Student: How does an antibody grip a largely helical surface where exposed phenylalanines lie among acidic and basic side chains? That is the problem at this site on a PII-like signaling protein from Methanomicrobia.

The target is: MFTEGMLLRIYISETAKINDRPAHKFLVEFFKDRGFPGCTVFRGMMGFGHEKEIRTVDVFRLSLDLPVVIDVVDTEERINEVLPDVEKMIHCGLVITQKVNMMRKYP

The starting Fv is: VH: EVTLKESGPALVKPTQTLTLTCTFSGFAISTKYDLIGWIRQPPGKALEWLANIGYNDEKDYNPSLKNRLTISKDTSKNQVVLTMTNMDPVDTATYYCARYENNTLRVWGQGTMVTVSS VL: DIQMTQSPSSLSASVGDRVTITCLASEDVKVALAWYQQKPGKAPKLLIYAVILLDSGVPSRFSGSGSGTDYTLTISSLQPEDFATYYCQQRYTLPITFGGGTKVEIK

Here is the predicted structure of the unmutated complex.
Amino acid sequence: MFTEGMLLRIYISETAKINDRPAHKFLVEFFKDRGFPGCTVFRGMMGFGHEKEIRTVDVFRLSLDLPVVIDVVDTEERINEVLPDVEKMIHCGLVITQKVNMMRKYP
Amino acid sequence: EVTLKESGPALVKPTQTLTLTCTFSGFAISTKYDLIGWIRQPPGKALEWLANIGYNDEKDYNPSLKNRLTISKDTSKNQVVLTMTNMDPVDTATYYCARYENNTLRVWGQGTMVTVSS
Amino acid sequence: DIQMTQSPSSLSASVGDRVTITCLASEDVKVALAWYQQKPGKAPKLLIYAVILLDSGVPSRFSGSGSGTDYTLTISSLQPEDFATYYCQQRYTLPITFGGGTKVEIK
Repeated sequence: MFTEGMLLRIYISETAKINDRPAHKFLVEFFKDRGFPGCTVFRGMMGFGHEKEIRTVDVFRLSLDLPVVIDVVDTEERINEVLPDVEKMIHCGLVITQKVNMMRKYP
Repeated sequence: EVTLKESGPALVKPTQTLTLTCTFSGFAISTKYDLIGWIRQPPGKALEWLANIGYNDEKDYNPSLKNRLTISKDTSKNQVVLTMTNMDPVDTATYYCARYENNTLRVWGQGTMVTVSS
Repeated sequence: DIQMTQSPSSLSASVGDRVTITCLASEDVKVALAWYQQKPGKAPKLLIYAVILLDSGVPSRFSGSGSGTDYTLTISSLQPEDFATYYCQQRYTLPITFGGGTKVEIK
């Protein structure tokens, strides 16, 4: 049965840092610690941000500043509880939320 | 506003059973994220976690005290009750109840001092 | 059980000094690390959660850092109201455990 939920999606550079660690790694640990049922990181193949410089994996070894996307899906209440913390941790990037219909399968 | 207040006897004799009540307001234990915990602090010493209780009557106890502790709740009265058997003078401490917010012990009661002596 | 070892157990410092308190965990606690301030006769007050996040109303002179087993609370410019005992706490695994405390005294 599908229920109403919310997608939290975070766009940042692969080289962004939180606590002197890769931001995406810190965020995965953070969401796990807060009891979220899942968190997925995607690595972008190409994109640009505030620097207006196109970044791509096609330029081997020269740029490690590829975009990454972190997705978390939960109830609206849970996402809203964590948004202030995300705002404190993300200094450069894009954070969006989107209402979704979700079905979560449990073992 | 979320508040918690501990109540119970200030003095207990050795071997007696201590019963402490945490009365709370401003929230309900209605989701799996609604946990209340008990923590104690002997005079001049570090904090020690005792037990948690959650919505589905899920309970966690400090293993070093597990056979002495019982935690329960009465959601109609907004109360959580901790019972600790066979009290000893080393159990003299300030006892706190506290609410988890976003998996962090954020809101604490003022604490209640319990002295165990003859 | 995860043992939390704080150092120093006490220190004296002048107003304006930079104060650093360390906490060693016997195992990696990921981001499940918090810091509390306790003044005499009062309940503990949350300062920092998830290693680095300041609780609402906590002055910006407080900061947290660290990863794995080594964690640090820093007060960048000590103030008279910072006279208190400070505790680290992990909740990565049960039982929840606290450090032994660091008493900060103003000279």

Tutor: It must cover nonpolar surface while accommodating both kinds of charge. Every structure and outcome we discuss is computed, not measured. Binder residues carry HC or LC for heavy or light chain, numbered sequentially along each; unlabelled residues are the target's. The reference is the best design so far.

Student: With LC Val31 to Asn, LC Ala50 to Trp and LC Arg91 to Tyr, how does binding compare with the start?

Tutor: It is predicted to be far worse. Originally, LC Val31 lies against Phe26, Glu29 and Asp33, LC Ala50 touches Phe30, and LC Arg91 forms a salt bridge with Asp33. The variant has no reliable pose, so crowding by tryptophan is only one possible cause.

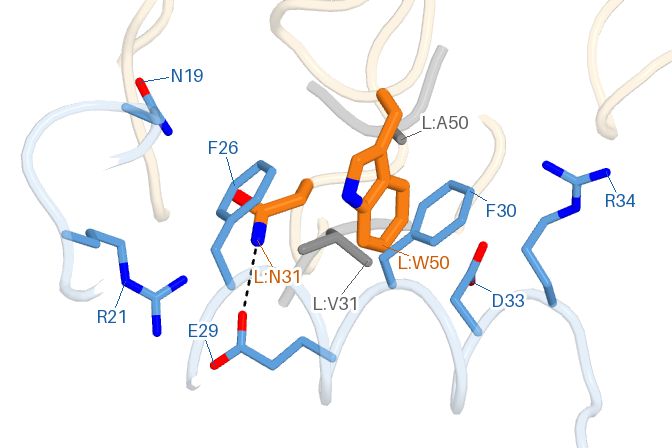
LC Val31 to Asn and LC Ala50 to Trp near Phe26 and Phe30, with old side chains gray, new ones orange and target residues blue. Only one of the repeated predictions is pictured each time, with dashes for its possible hydrogen bonds; the text counts only contacts that most of the models share.

Student: Does HC Tyr33 to His outperform the reference?

Tutor: No, predicted binding is on par, so the start stays. Both rings rest against Arg78. Histidine also reaches Gly35, and HC Asn102 gains a hydrogen bond to Arg78, without evident benefit.

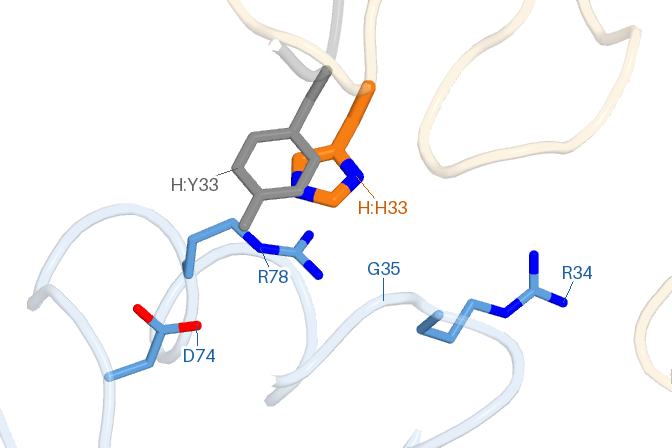
HC Tyr33 to His beside Gly35 and Arg78.

Student: HC Asn102 to Arg: keep or toss?

Tutor: Keep; predicted binding improves, making this the reference. Asparagine's backbone hydrogen bond to Arg34 goes, but arginine still lies against that residue and forms a salt bridge with Asp85. That attraction apparently outweighs the like charges of nearby Arg34 and Lys88.

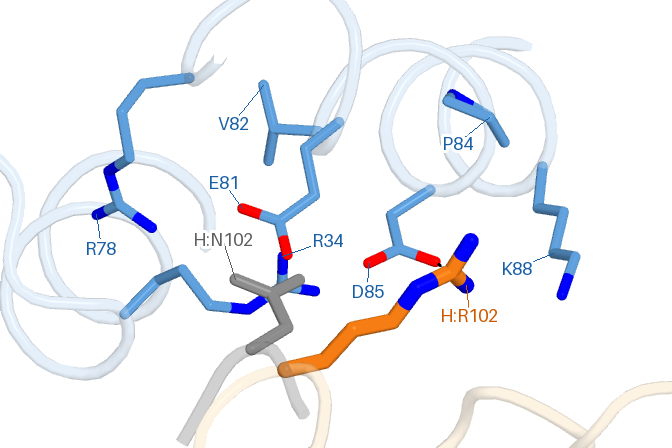
HC Asn102 to Arg among Arg34, Asp85 and Lys88.

Student: Would HC Tyr33 to His, LC Ala32 to Ser and LC Arg91 to Lys hurt the grip?

Tutor: No, they improve the modelled grip, and all three carry forward. LC Ser32 hydrogen-bonds to Asp33, which alanine only grazes, while LC Lys91 loses arginine's salt bridge there. HC His33 keeps tyrosine's packing and hydrogen bond with Arg78. Elsewhere, HC Asn103 now touches Arg34 and LC Val31 reaches Phe30. The serine hydroxyl plausibly helps, but its effect is not isolated.

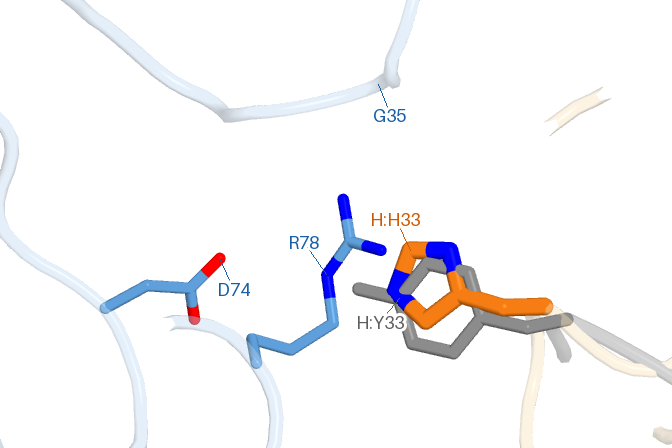
HC Tyr33 to His near Gly35, Asp74 and Arg78.

Student: How does binding compare after HC Asn103 to Phe, LC Tyr49 to Ala and LC Ala50 to Glu?

Tutor: It is computed to be far worse. HC Phe103 contacts Arg34 and Gly35 but loses asparagine's hydrogen bond to the Asp33 backbone, and LC Ala49 gives up tyrosine's bond to Asp85. LC Glu50 pairs with Arg34 yet brings negative charge beside Asp33. The lost bonds and repulsion may all contribute.

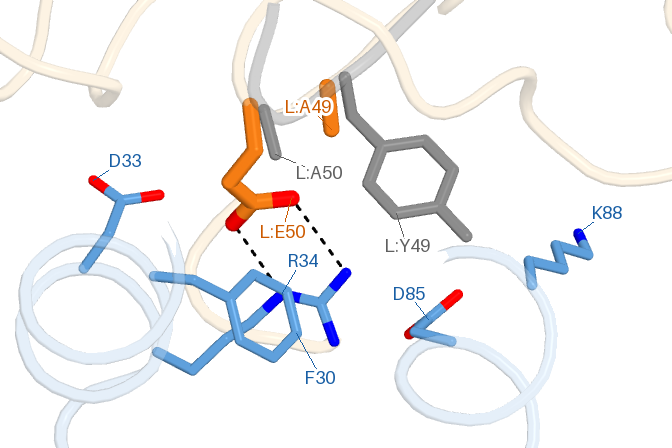
LC Ala50 to Glu and LC Tyr49 to Ala near Asp33, Arg34 and Asp85.

Student: Do HC Arg102 to Ser, LC Tyr49 to Arg and LC Leu53 to Phe beat the reference?

Tutor: No, predicted binding falls far short, with no dependable pose. The mutations replace HC Arg102 against Arg34, LC Tyr49 at Asp85, and LC Leu53 nestled among Phe30, Asp85, Lys88 and Met89. Their effects cannot be separated.

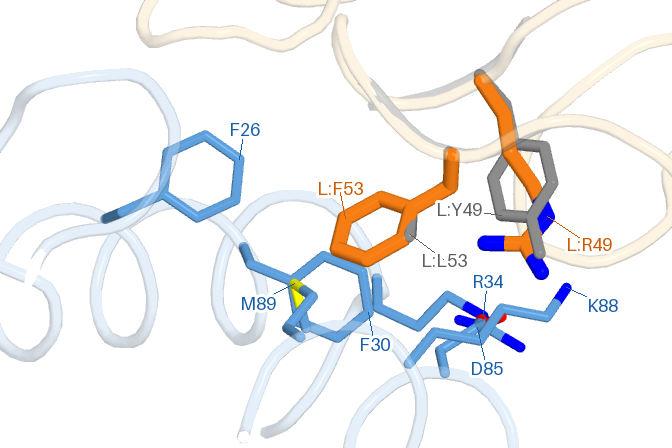
LC Leu53 to Phe and LC Tyr49 to Arg, overlaid on the reference pose near Phe30 and Asp85.

Student: HC Arg102 back to Asn: keep or toss?

Tutor: Toss; predicted binding worsens. Asparagine hydrogen-bonds to Asp85 and, through its backbone, to Arg34, but loses arginine's packing against Arg34. This reference lacks the earlier Asp85 salt bridge, so arginine's advantage may lie in its length or a broader attraction to nearby acids.

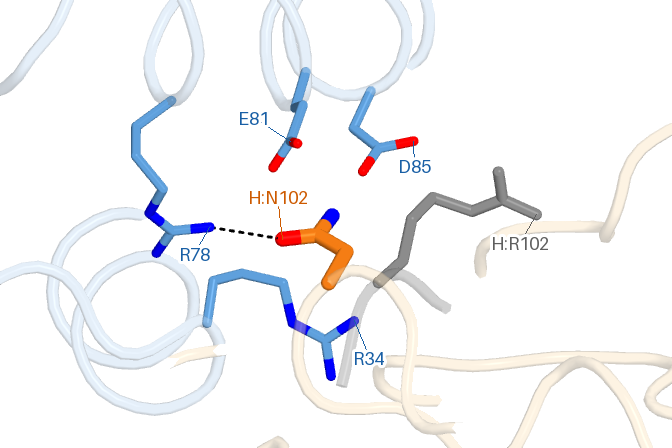
HC Arg102 to Asn near Arg34, Glu81 and Asp85.

Student: Would LC Tyr49 to His with LC Leu54 to Gln hurt the grip?

Tutor: Yes, it is expected to weaken. LC His49 hydrogen-bonds to Arg34 instead of Asp85, while LC Gln54 makes a backbone bond to Lys88, which leucine only brushes. Losing tyrosine's hold on Asp85 may cost more than these bonds return.

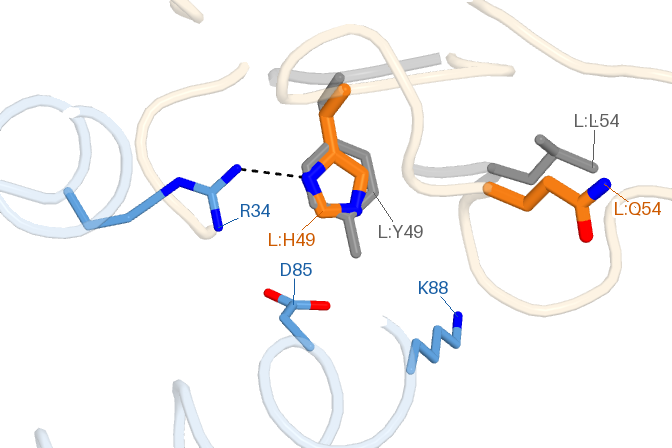
LC Tyr49 to His and LC Leu54 to Gln with Arg34, Asp85 and Lys88.

Student: How does the binder fare with LC Ser32 to Asn, LC Leu53 to Phe and LC Leu54 to Phe?

Tutor: Far worse in the prediction, which cannot place it with confidence. All three side chains grow, possibly spoiling the bond from LC Ser32 to Asp33 or the fit of LC Leu53 against Phe30 and Met89.

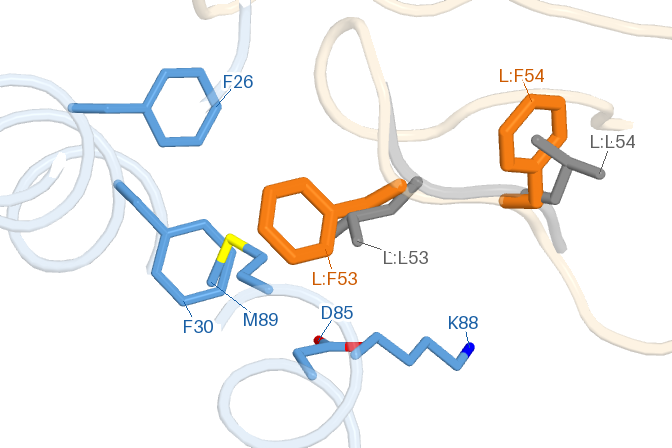
LC Leu53 to Phe and LC Leu54 to Phe, overlaid on the reference pose near Phe30, Lys88 and Met89.

Student: Is HC His33 to Trp with HC Arg102 to Glu an improvement?

Tutor: No, modelled binding is much poorer, and the pose is uncertain. Tryptophan may disturb histidine's hydrogen bond to Arg78, while glutamate replaces the arginine against Arg34 and could be repelled by Glu81 and Asp85.

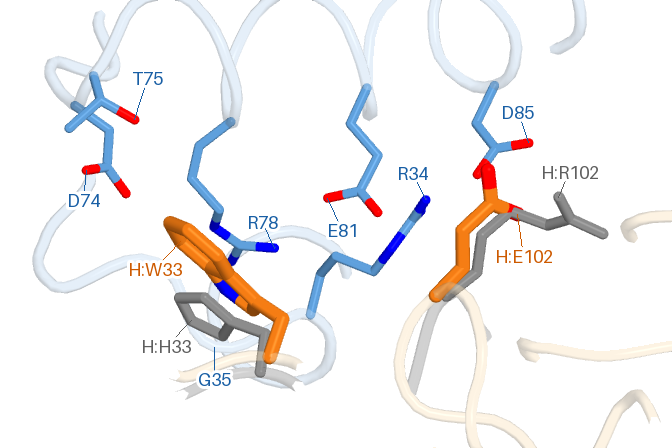
HC His33 to Trp and HC Arg102 to Glu, overlaid on the reference pose near Arg34, Arg78 and Glu81.

Student: LC Val31 to Asp: keep or toss?

Tutor: Toss; predicted binding drops sharply. Valine touches Phe26, Glu29, Phe30 and Asp33, whereas aspartate keeps only Phe26 and finds a salt bridge with Arg21. That pairing probably cannot repay the lost packing and the cost of putting an acid near aromatic rings and other acids.

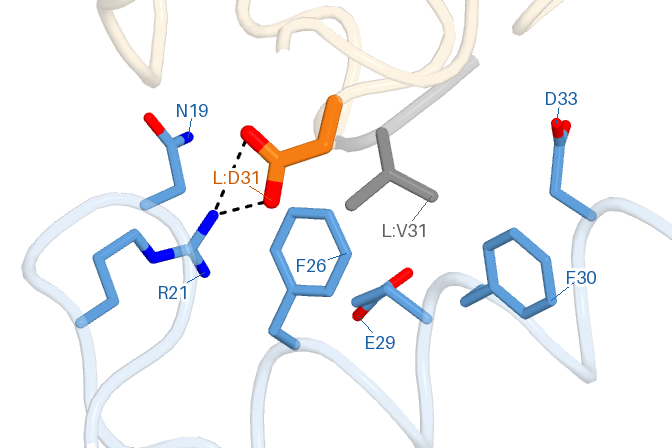
LC Val31 to Asp among Arg21, Phe26, Glu29 and Phe30.

Student: Would LC Ser32 to Phe, LC Ala50 to Met and LC Val51 to Asp loosen the grip?

Tutor: Yes, greatly, according to the prediction, and no trustworthy pose emerges. Phenylalanine cannot supply serine's hydrogen bond to Asp33, and methionine may be too large for alanine's place against Phe30. LC Val51 scarcely meets Asn19, so its part is unclear.

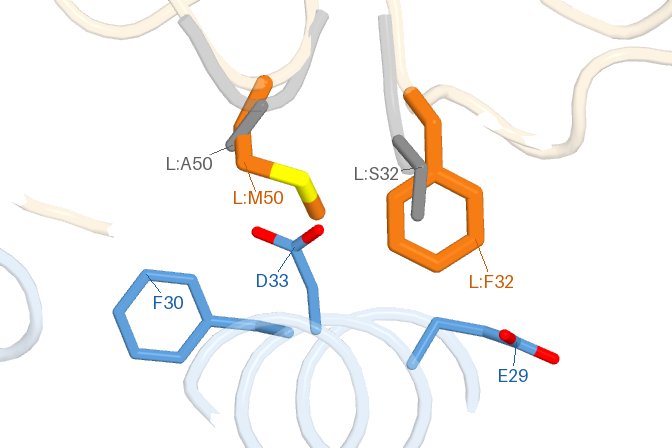
LC Ala50 to Met and LC Ser32 to Phe beside Glu29, Phe30 and Asp33.

Student: Where do HC His33 to Asp, LC Ser32 to His and LC Ala50 to Glu leave binding?

Tutor: Predicted far below the reference, without a settled pose. Aspartate might seem to suit Arg78, but it removes the ring resting there. The LC mutations also put bulk and negative charge near Asp33 and Phe30, so any of the three could be responsible.

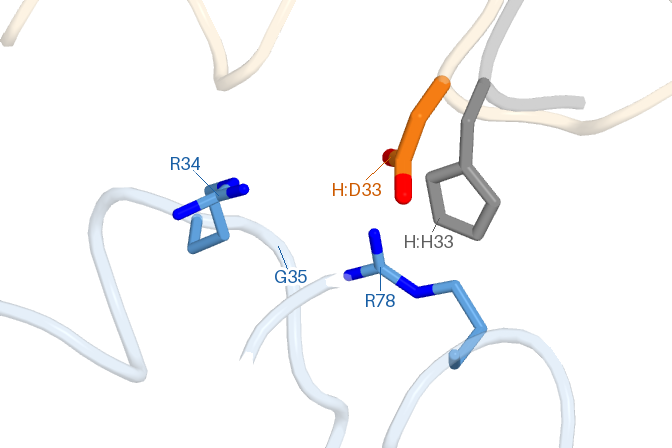
HC His33 to Asp, overlaid on the reference pose near Gly35 and Arg78.

Student: Does LC Val51 to Ile with LC Leu53 to Val outperform the reference?

Tutor: No, computed binding is far weaker. LC Ile51 stays peripheral, like the valine it replaces. LC Val53 retains Met89 but loses Phe30, Asp85 and Lys88, suggesting that a nonpolar side chain here also needs leucine's reach.

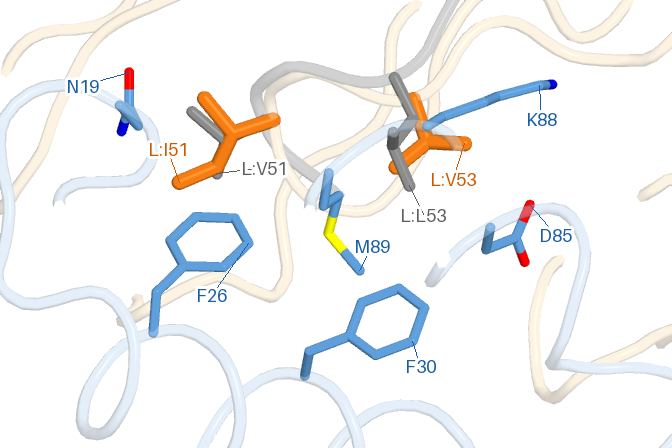
LC Leu53 to Val and LC Val51 to Ile near Asn19, Phe30 and Met89.

Student: LC Ile52 to Asn with LC Leu53 to Arg: keep or toss?

Tutor: Toss; expected binding is much worse, with no credible placement. In the reference, LC Ile52 lies against Asn19 and Phe26, and LC Leu53 covers Phe30 and Met89. Polar replacements probably shield this greasy patch poorly.

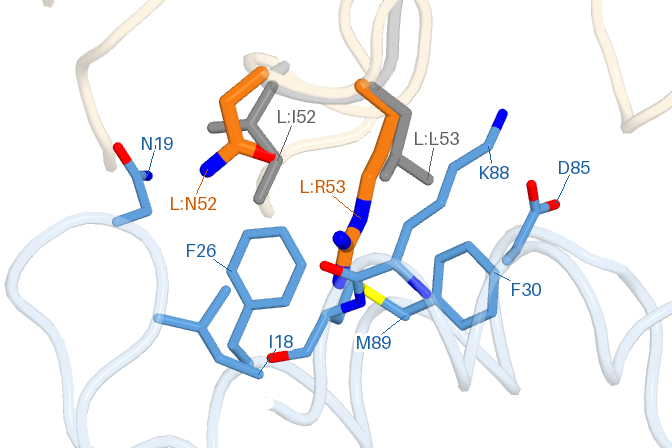
LC Leu53 to Arg and LC Ile52 to Asn, overlaid on the reference pose near Phe26, Phe30 and Met89.

Student: Would HC Arg102 to Asp hurt?

Tutor: Yes, predicted binding weakens severely, and the pose is unresolved. Arginine lies against the like-charged Arg34, so an acid looks attractive on paper. But Glu81 and Asp85 are nearby too, and a short carboxylate may meet their repulsion while sacrificing packing.

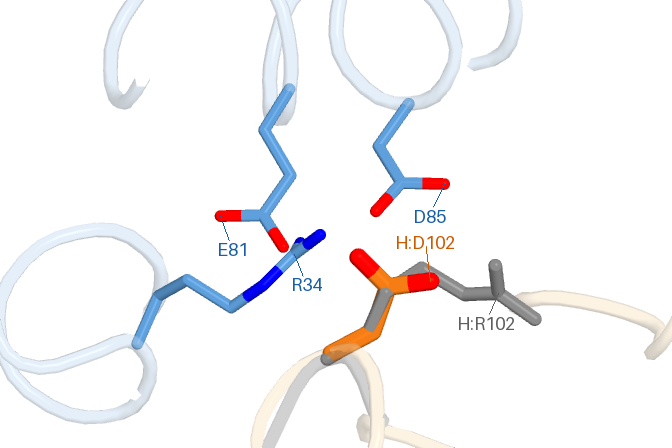
HC Arg102 to Asp, overlaid on the reference pose near Arg34, Glu81 and Asp85.

Student: How does LC Tyr49 to Trp compare?

Tutor: It binds far worse in the model. Tryptophan spreads across Phe30, Arg34 and Asp85 but lacks tyrosine's hydrogen bond to Asp85, and HC Asn103 loses its packing against Arg34. A wider ring seems a poor substitute for a well-placed hydroxyl.

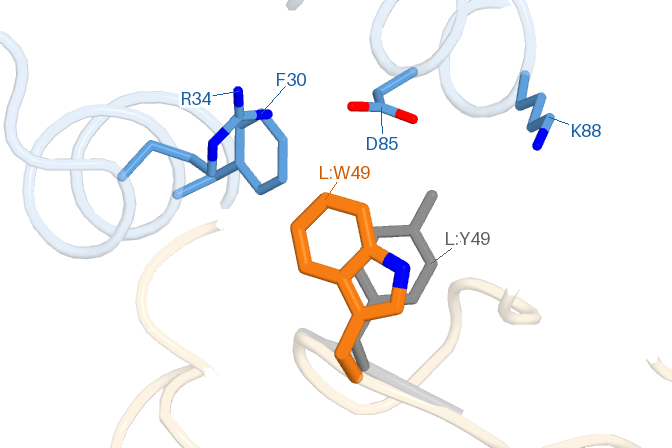
LC Tyr49 to Trp among Phe30, Arg34 and Asp85.

Student: Does HC Leu35 to Lys with HC Arg102 to Lys beat the reference?

Tutor: Yes, predicted binding improves, and both are kept. HC Lys102 lies against Arg34 as arginine does, and neither residue at HC position 35 makes steady target contact. Elsewhere, LC Lys91 gains a salt bridge with Asp33 and a hydrogen bond to its backbone. The benefit may therefore be indirect, and neither mutation alone can be credited.

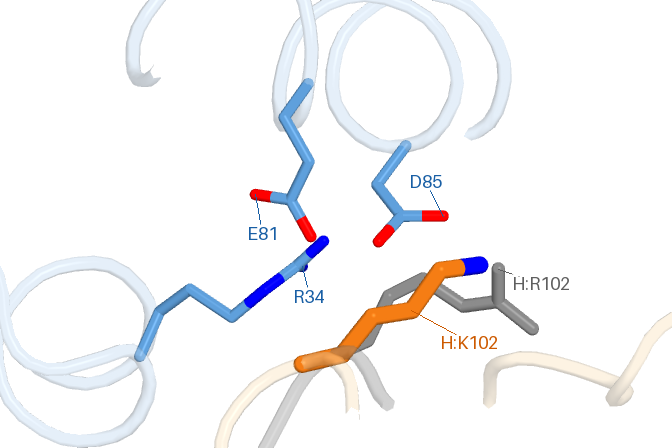
HC Arg102 to Lys near Arg34, Glu81 and Asp85.

Student: Which design is best overall?

Tutor: That one, which has a confident modelled interface and is predicted to bind far better than the start. It carries HC Tyr33 to His, HC Leu35 to Lys, HC Asn102 to Lys, LC Ala32 to Ser and LC Arg91 to Lys.

Its sequence is: VH: EVTLKESGPALVKPTQTLTLTCTFSGFAISTKHDKIGWIRQPPGKALEWLANIGYNDEKDYNPSLKNRLTISKDTSKNQVVLTMTNMDPVDTATYYCARYEKNTLRVWGQGTMVTVSS VL: DIQMTQSPSSLSASVGDRVTITCLASEDVKVSLAWYQQKPGKAPKLLIYAVILLDSGVPSRFSGSGSGTDYTLTISSLQPEDFATYYCQQKYTLPITFGGGTKVEIK

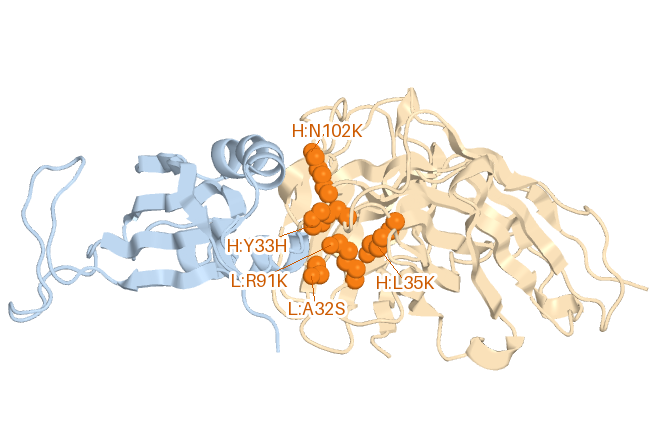
The final complex, with the target pale blue, the binder pale orange and side chains that differ from the start as orange spheres.

Student: So what does this target want from a binder?

Tutor: The predictions favor fitted nonpolar side chains over Phe26, Phe30 and Met89, supplied by LC Val31, LC Ala50, LC Ile52 and LC Leu53. Around them, they favor polar partners: LC Tyr49 for Asp85, and LC Ser32, LC Lys91 and HC Asn103 for Asp33. HC position 102 does best with a long, positive side chain, while histidine or tyrosine at HC position 33 suits Arg78.

They disfavor acids at LC position 31 or HC position 102, and tryptophan at LC position 49. Bulk at LC positions 32 and 50 and replacements for LC Leu53 also look best avoided, although that evidence comes only from combined mutations.